Substitutions in an antibody Fv against Haemophilus dithiol-disulfide isomerase

The target was dithiol-disulfide isomerase from Haemophilus: MSKTEILFSNNWNVRVSDPGEEGNVNHFFETVYLTLEAKIENGKAAYEFVRKVEDDVKVQRQFTDLDELFEFLGQYLSPVALGNVGVKIGQLNLT

The starting Fv, numbered sequentially along each chain, was: VH: QVQLKESGPGILQPSQTLSLTCSFSGFSLSTRYVKISWIRQPSGKGLEWLAHISYNDKIHYNPSLKSRLKISKDTSNNQVFLKITSVDTADTATYYCVQERIHYWGQGTSVTVSS VL: DIVLTQSPGSLAVSLGQRATISCRASESEKTNFNPILHWYQQKPGQPPKLLIYRNSYRASGIPDRFSGSGSRTDFTLTINPVEADDVATYYCQQTLQPPTTFGAGTKLEIK

Co-folded model of the target and the binder:
């Protein structure tokens, strides 16, 4: 039986501007979401990173190799967040 | 200028299907990140979100009502529809359509399910 | 589902004084997302009117005596000073994730 663990999640607002009428600019906000999940099956994990803006998936990547995962995560996560992910991976009871 | 207007049957009997239409102007459902939602309010009571449909065709329903709800759209005619099957008196409320990106509410349409 | 617990249910405030309305969001054990909270004013016979969106931003045309604050689980709408036109029911709403949910409302009265 597989299970899913959330290794990282965060959301924040980004202020955006659209062109308005007659040279005016309209401002509103969009929400960005990041998640990193581990799907564990038979003591092995596959990792999925998702970055969304509202309902629109902008980045979706899957990994099984930890070196590749952490190299990729460096583009998106702070050093503290990377450390926390590492601790959580160490706690997954993998074989 | 953004406008949304709800329309519905006014009065139904129990067991019938409630059909609601949201007609809007001043934006397109294809506009990025636009969501149209349905929210209802029984007289003197709070607000209950029912469903929404997004610019990219994603749909979500209130889980407590999901088996009775169907939301759909007609992008070319700027309309969003909601159906609620097997109504009873608990479905009596004012029904609003809302453009969630800009938090704009229609005036609402009153629906009464008479026993 | 994110449950919003709004308090108090009703509030009586003297003109010129401060009104404080609380909205508490239930926590998720799985994710570290922050709720995205909006505040509405509703008068009888009218649809809700947006006051504050995305936790603390004032909607267009809303006077600065309305302010929103808070994070994580505890959010506050402050009206200071209260004016007669503020007699209404106030709702908080979260749109972080479906189902979108509302607080039960707070009726503001002038005493």
């Amino acid at each position: 039986m597989s299970k899913t663990e959330i290794l990282f999640s965060n959301n924040w607002n980004v202020r955006v501007s659209d062109p308005g009428e007659e040279g005016n600019v309209n401002h509103f906000f969009e929400t960005v979401y990041l998640t990193l999940e581990a799907k564990i099956e038979n003591g092995k994990a596959a990792y999925e990173f998702v970055r969304k803006v509202e309902d629109d998936v902008k980045v979706q990547r899957q990994f099984t190799d930890l070196d590749e995962l952490f190299e990729f995560l460096g583009q998106y996560l702070s050093p503290v967040a990377l450390g926390n992910v590492g601790v959580k991976i160490g706690q997954l009871n993998l074989t | 200028q953004v406008q949304l207007k709800e329309s519905g049957p006014g009065i139904l009997q129990p067991s019938q299907t409630l059909s609601l239409t949201c007609s809007f102007s001043g934006f397109s459902l294809s506009t990025r990140y636009v969501k149209i939602s349905w929210i209802r309010q029984p007289s003197g009571k709070g607000l209950e979100w029912l469903a929404h449909i997004s610019y990219n065709d994603k749909i979500h329903y209130n889980p407590s009502l999901k088996s009775r709800l169907k939301i759909s759209k007609d992008t070319s005619n700027n309309q969003v529809f909601l159906k609620i099957t097997s109504v009873d008196t608990a479905d009596t409320a004012t029904y609003y359509c809302v453009q969630e990106r800009i938090h704009y509410w229609g005036q609402g349409t009153s629906v009464t399910v008479s026993s | 589902d994110i449950v919003l617990t709004q308090s108090p249910g009703s509030l009586a405030v003297s003109l010129g004084q401060r009104a404080t309305i609380s909205c508490r969001a239930s926590e998720s054990e799985k994710t570290n997302f922050n709720p995205i909270l909006h505040w509405y004013q509703q008068k009888p016979g009218q649809p809700p009117k947006l006051l504050i969106y995305r936790n603390s931003y004032r909607a267009s045309g809303i006077p600065d005596r309305f302010s929103g604050s808070g994070s994580r689980t505890d959010f506050t709408l402050t009206i200071n000073p209260v004016e007669a036109d503020d007699v209404a029911t106030y709702y908080c709403q979260q749109t972080l994730q479906p189902p979108t949910t509302f607080g039960a409302g707070t009726k503001l009265e002038i005493k």

Every structure and every gain, loss or lack of change described here was computed rather than measured.

The first candidate was VH R32S/K35I. VH R32 lay near the like-charged target K58, and VH K35, also in CDR-H1, formed a salt bridge with target D55. The pair was predicted to diminish binding greatly, and no reliable bound structure emerged. Losing the bridge may have cost more than relieving the repulsion saved.

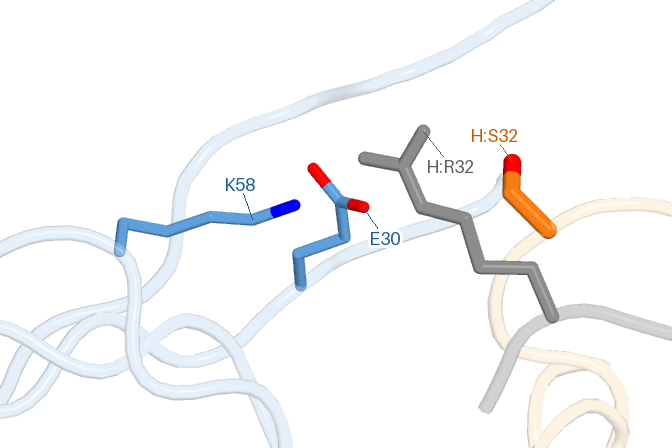
VH R32S near target E30 and K58, with the old side chain gray, the new one orange and target residues blue. Throughout, dashed lines are the polar contacts of just the one model drawn; the text counts only contacts that most of the models share.

Next came VH Y55F with VL F33Y/L96F. VH Y55 grazed target D55 and D56, VL F33 in CDR-L1 rested on the target strand residues S9, N10, N11, Y33 and T35, and VL L96 brushed target N11 and Y33. The calculation strongly disfavored this candidate. Without a dependable model of the complex, the loss could not be traced to any one of these conservative substitutions.

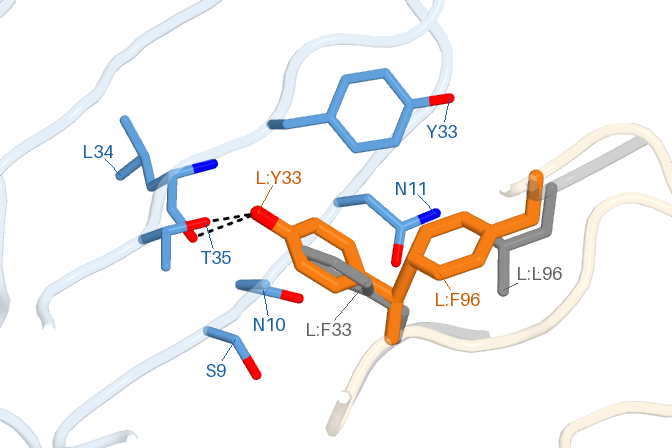
VL F33Y/L96F beside target S9, N10, N11, Y33 and T35.

VH Y55K with VL I36M changed the same peripheral tyrosine and a CDR-L1 isoleucine that sat against target T31. This Fv was expected to be a much weaker binder. It could not be placed on the target with confidence, leaving the cause unresolved.

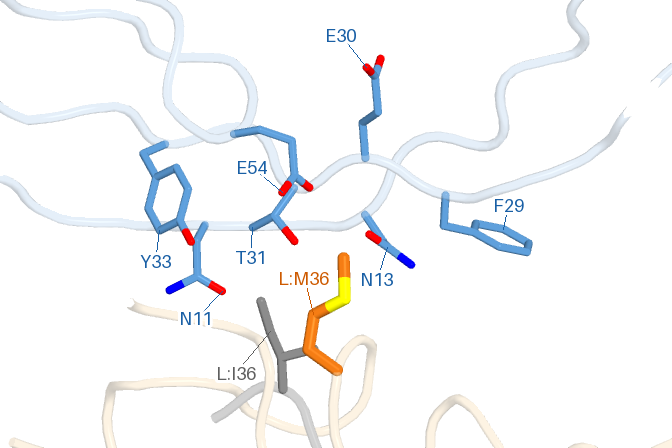
VL I36M with target T31 and nearby N11, N13 and F29.

Another candidate paired VH Y33R with VL N34H. The tyrosine lay against target E30, V53, E54 and D56, and the asparagine made a backbone hydrogen bond to target N11. Together they were predicted to boost binding, and this became the parent sequence. VH R33 formed salt bridges with target E30 and D56 while still touching E54. VL H34 kept the backbone bond, packed against target N11 and added a hydrogen bond to target N10. Arginine plausibly suited the acidic cluster better, though either substitution could have supplied the gain.

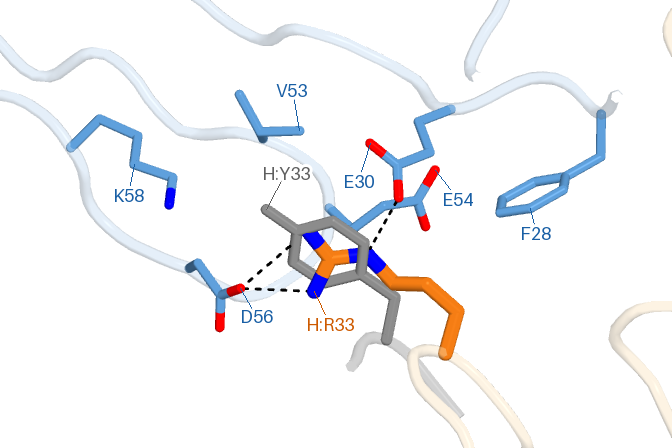
VH Y33R among target E30, V53, E54 and D56.

VH R32M/R33K was then combined with VL F33Y. In the new parent, VH R32 paired with target D18, VH R33 with target E30 and D56, and VL F33 occupied its original patch. The set was predicted to be harmless but no help, and was not kept. VH M32 leaned on target F28, VH K33 held target E30 but approached the positive target K58, and VL Y33 hydrogen-bonded to target T35. The new contacts may have offset the lost salt bridges.

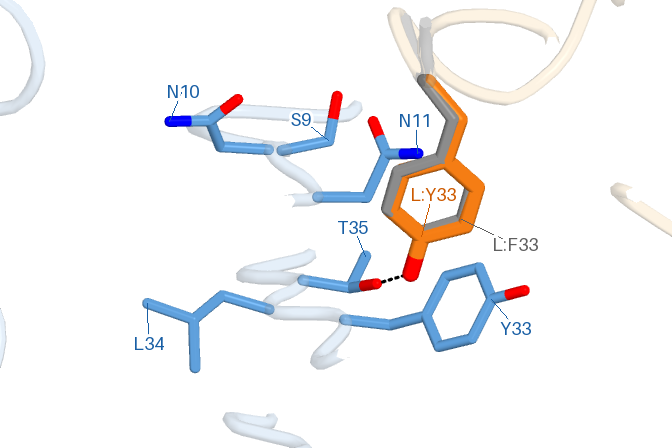
VL F33Y against target S9, N10, N11, Y33 and T35.

VH K58Y with VL Y57I altered both second CDRs. The lysine touched target D55 and hydrogen-bonded to its backbone, while the tyrosine lay on target F29. Predicted binding was essentially unchanged, so the parent sequence stayed. Each replacement packed against the same partner, although the hydrogen bond disappeared, and VH R33 traded its bridge with target D56 for one with target D18. Neither original side chain seemed indispensable.

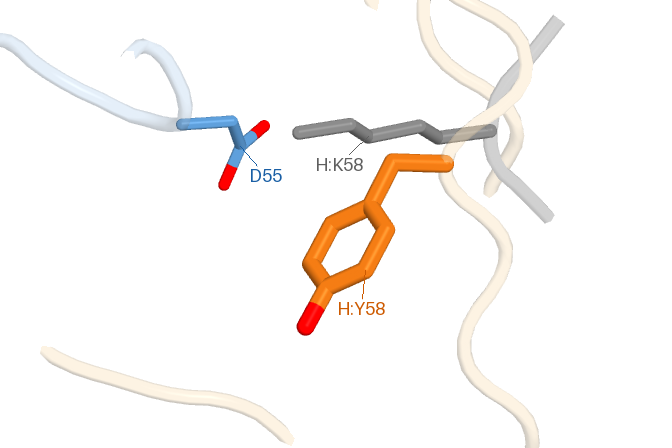
VH K58Y next to target D55.

In CDR-L1, VL T31N/F33Q replaced a threonine that skimmed target S9 and the phenylalanine spanning the target strands. The pair was predicted to be harmful. VL N31 remained peripheral, VL Q33 engaged only target S9, and VL N32 lost its backbone hydrogen bond to that serine. The glutamine's own hydrogen bond there was probably a poor exchange for the broad surface of an aromatic ring.

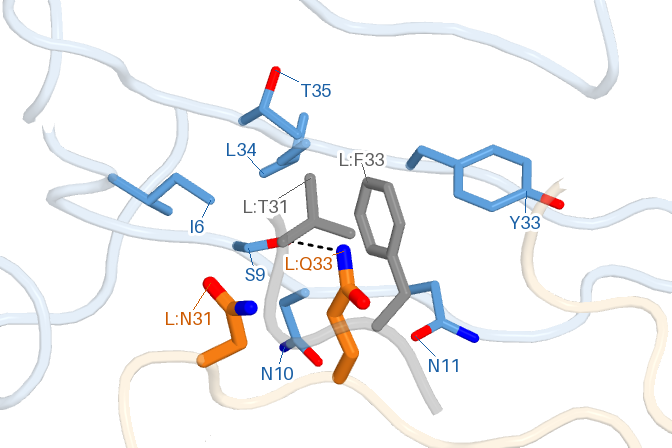
VL T31N/F33Q with target I6, S9, N10, N11, Y33 and T35.

VL Y57W/L96F enlarged side chains that rested on target F29 and Y33, respectively. A far weaker binder was expected, and no trustworthy binding geometry was found. Crowding was a possible cause. Both candidates containing VL L96F had fared very poorly, which cast suspicion on it without isolating it.

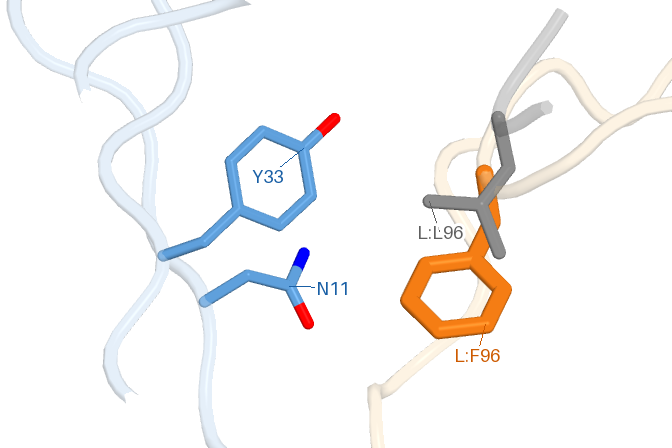
VL L96F near target N11 and Y33.

VH R33Y with VL K30R/H34N restored two starting residues and changed a lysine at the fringe of target I6. VH R33 had been bridging target E30 and D56, and VL H34 bonding to target N10 and N11. The calculation disfavored the combination. The salt bridges and the bond to target N10 vanished, while VL R30 stayed marginal, so the reversions were the likelier cause.

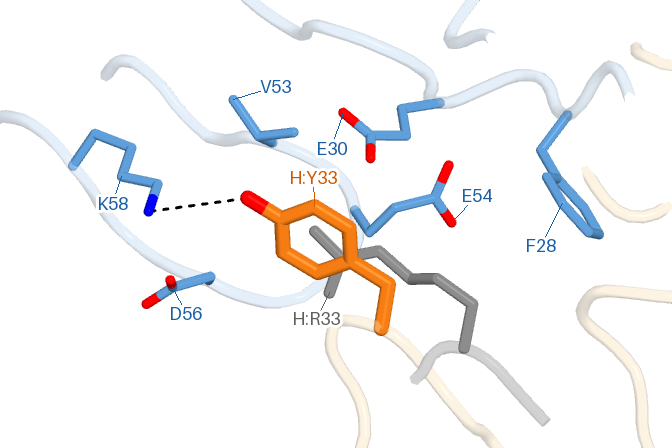
VH R33Y among target E30, V53, E54 and D56.

VH S54K with VL E29K/T100E changed residues that had no consistent contact with the target. These substitutions were predicted to be helpful, and all entered the parent sequence. VH K54 in CDR-H2 formed a salt bridge with target D55, and VH N56 gained a hydrogen bond to it, while VH K35 and K58 lost their polar links to that aspartate. Neither new VL residue engaged the target. Reorganization around target D55 was the most visible explanation, although indirect VL effects remained possible.

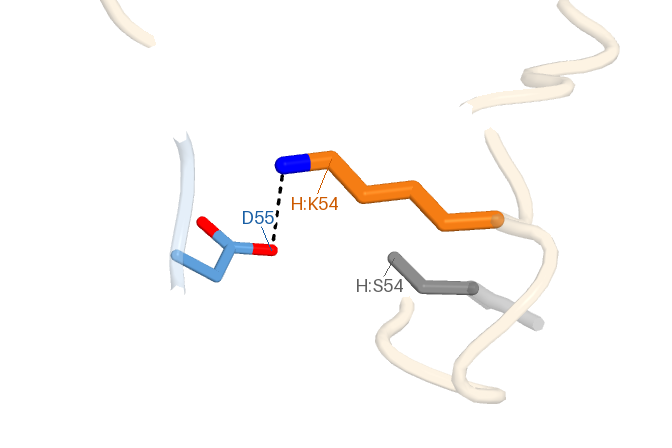
VH S54K beside target D55.

VL N32D/R54Y followed. VL N32 now only grazed target S9, whereas VL R54 in CDR-L2 lay against target N13 and F29 and hydrogen-bonded to target N13, T31 and the F29 backbone. The candidate was expected to be a stronger binder and became the parent sequence. VL D32 made a backbone hydrogen bond to target S9. VL Y54 kept the packing without the hydrogen bonds, and neighboring VL Y53 gained contacts with target N26 and H27, including a bond to the H27 backbone. A closer fit to that loop may have outweighed the lost bonds, but the substitutions were not tested separately.

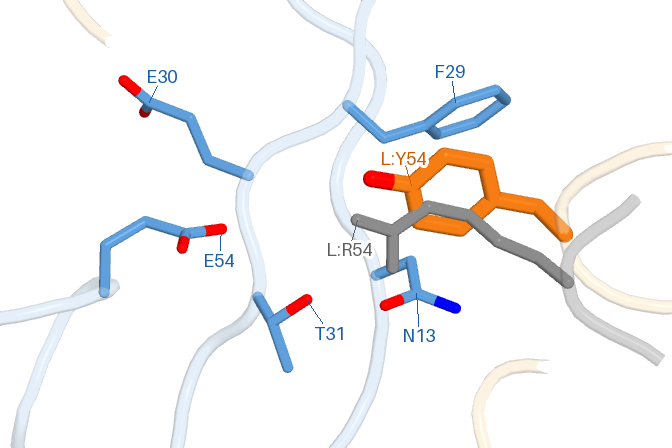
VL R54Y with target N13, F29 and T31.

VH R33Y/I36L with VL Y54R replaced the arginine bridging target E30 and D56, an isoleucine without lasting target contact, and the tyrosine on target N13 and F29. This was predicted to diminish binding. VH Y33 touched target E30 and E54 without salt bridges. VL R54 recovered its hydrogen bonds and paired with target E54, while VL Y53 stopped packing against target H27. The result again suggested that positive charge mattered at VH 33, though the other substitutions could have contributed.

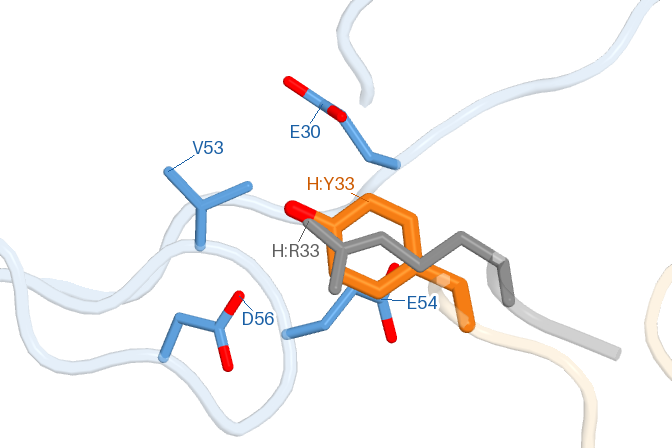
VH R33Y facing target E30, V53, E54 and D56.

VH I102H with VL Y57L changed a CDR-H3 isoleucine lying against target E21 and N24, and the tyrosine on target F29. The calculation disfavored the pair. VH H102 hydrogen-bonded to target E21 and made a backbone hydrogen bond to target N26, and VL L57 still touched target F29. These contacts did not readily explain the loss.

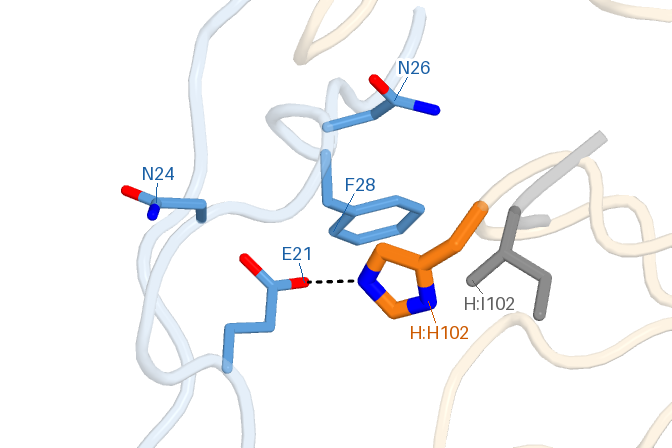
VH I102H near target E21, N24, N26 and F28.

In VH Y55R/R101Y/I102L, the outgoing tyrosine brushed target D56, the arginine bridged target D18 and E21 and rested on F28, and the isoleucine touched target E21 and N24. The effect was predicted to be neutral, and the parent sequence was retained. VH R55 found no stable partner, VH Y101 hydrogen-bonded to target E54, and VH L102 took over packing against target F28. VH R32 picked up target D18, so neighbors may have compensated for the missing arginine.

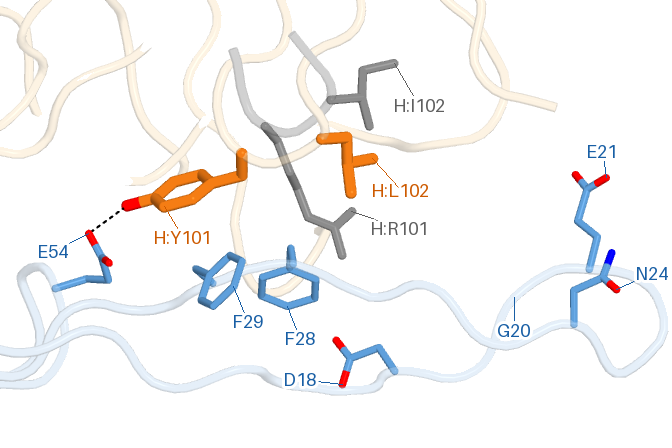
VH R101Y/I102L with target D18, E21, N24, F28 and E54.

VH K54R/I102R replaced the lysine paired with target D55 and the isoleucine against target E21 and N24. The calculation neither favored nor disfavored it, and it was not carried forward. VH R54 preserved the salt bridge, and VH R102 added bridges to target D18 and E21. Those may have offered little because VH R101 already engaged the same carboxylates in the parent.

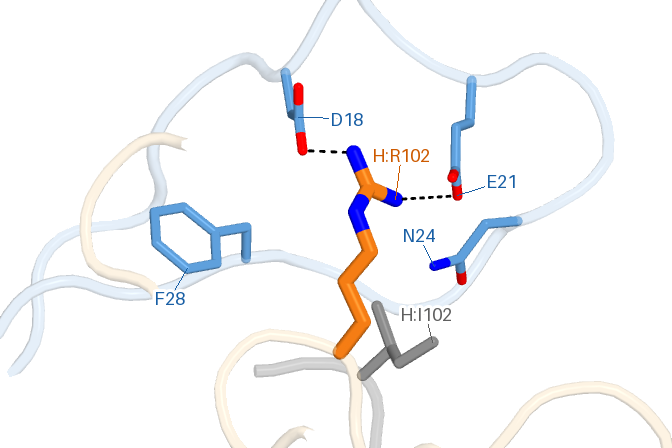
VH I102R beside target D18, E21, N24 and F28.

The best design overall carried VH Y33R/S54K and VL E29K/N32D/N34H/R54Y/T100E. It was expected to be a much stronger binder than the starting Fv, with an interface modelled at moderate confidence.

Its sequence was: VH: QVQLKESGPGILQPSQTLSLTCSFSGFSLSTRRVKISWIRQPSGKGLEWLAHIKYNDKIHYNPSLKSRLKISKDTSNNQVFLKITSVDTADTATYYCVQERIHYWGQGTSVTVSS VL: DIVLTQSPGSLAVSLGQRATISCRASESKKTDFHPILHWYQQKPGQPPKLLIYYNSYRASGIPDRFSGSGSRTDFTLTINPVEADDVATYYCQQTLQPPETFGAGTKLEIK

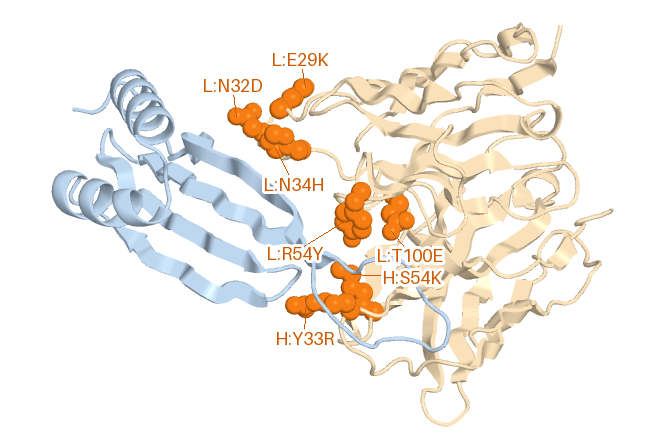
The final complex, with the target pale blue, the Fv pale orange and side chains that differ from the start as orange spheres.

Taken together, the predictions favored a VH that met the target's acidic residues with positive charge: arginine at VH 33 for target E30 and D56, and lysine or arginine at VH 54 for target D55. VH R101 and I102 covered the target loop around D18, E21 and F28, although other pairings were tolerated and an extra arginine brought no predicted gain.

On VL, they favored rings along the target strands: phenylalanine or possibly tyrosine at VL 33, histidine at VL 34 by target N10 and N11, and tyrosines at VL 53 and 54 around target F29. They disfavored candidates that stripped the charge from VH 32 and 35 together, returned VH 33 to tyrosine, put glutamine at VL 33 or phenylalanine at VL 96, or paired VH Y55K with VL I36M or VH I102H with VL Y57L. Because every candidate carried several substitutions, these preferences were better supported as combinations than as rules for single positions.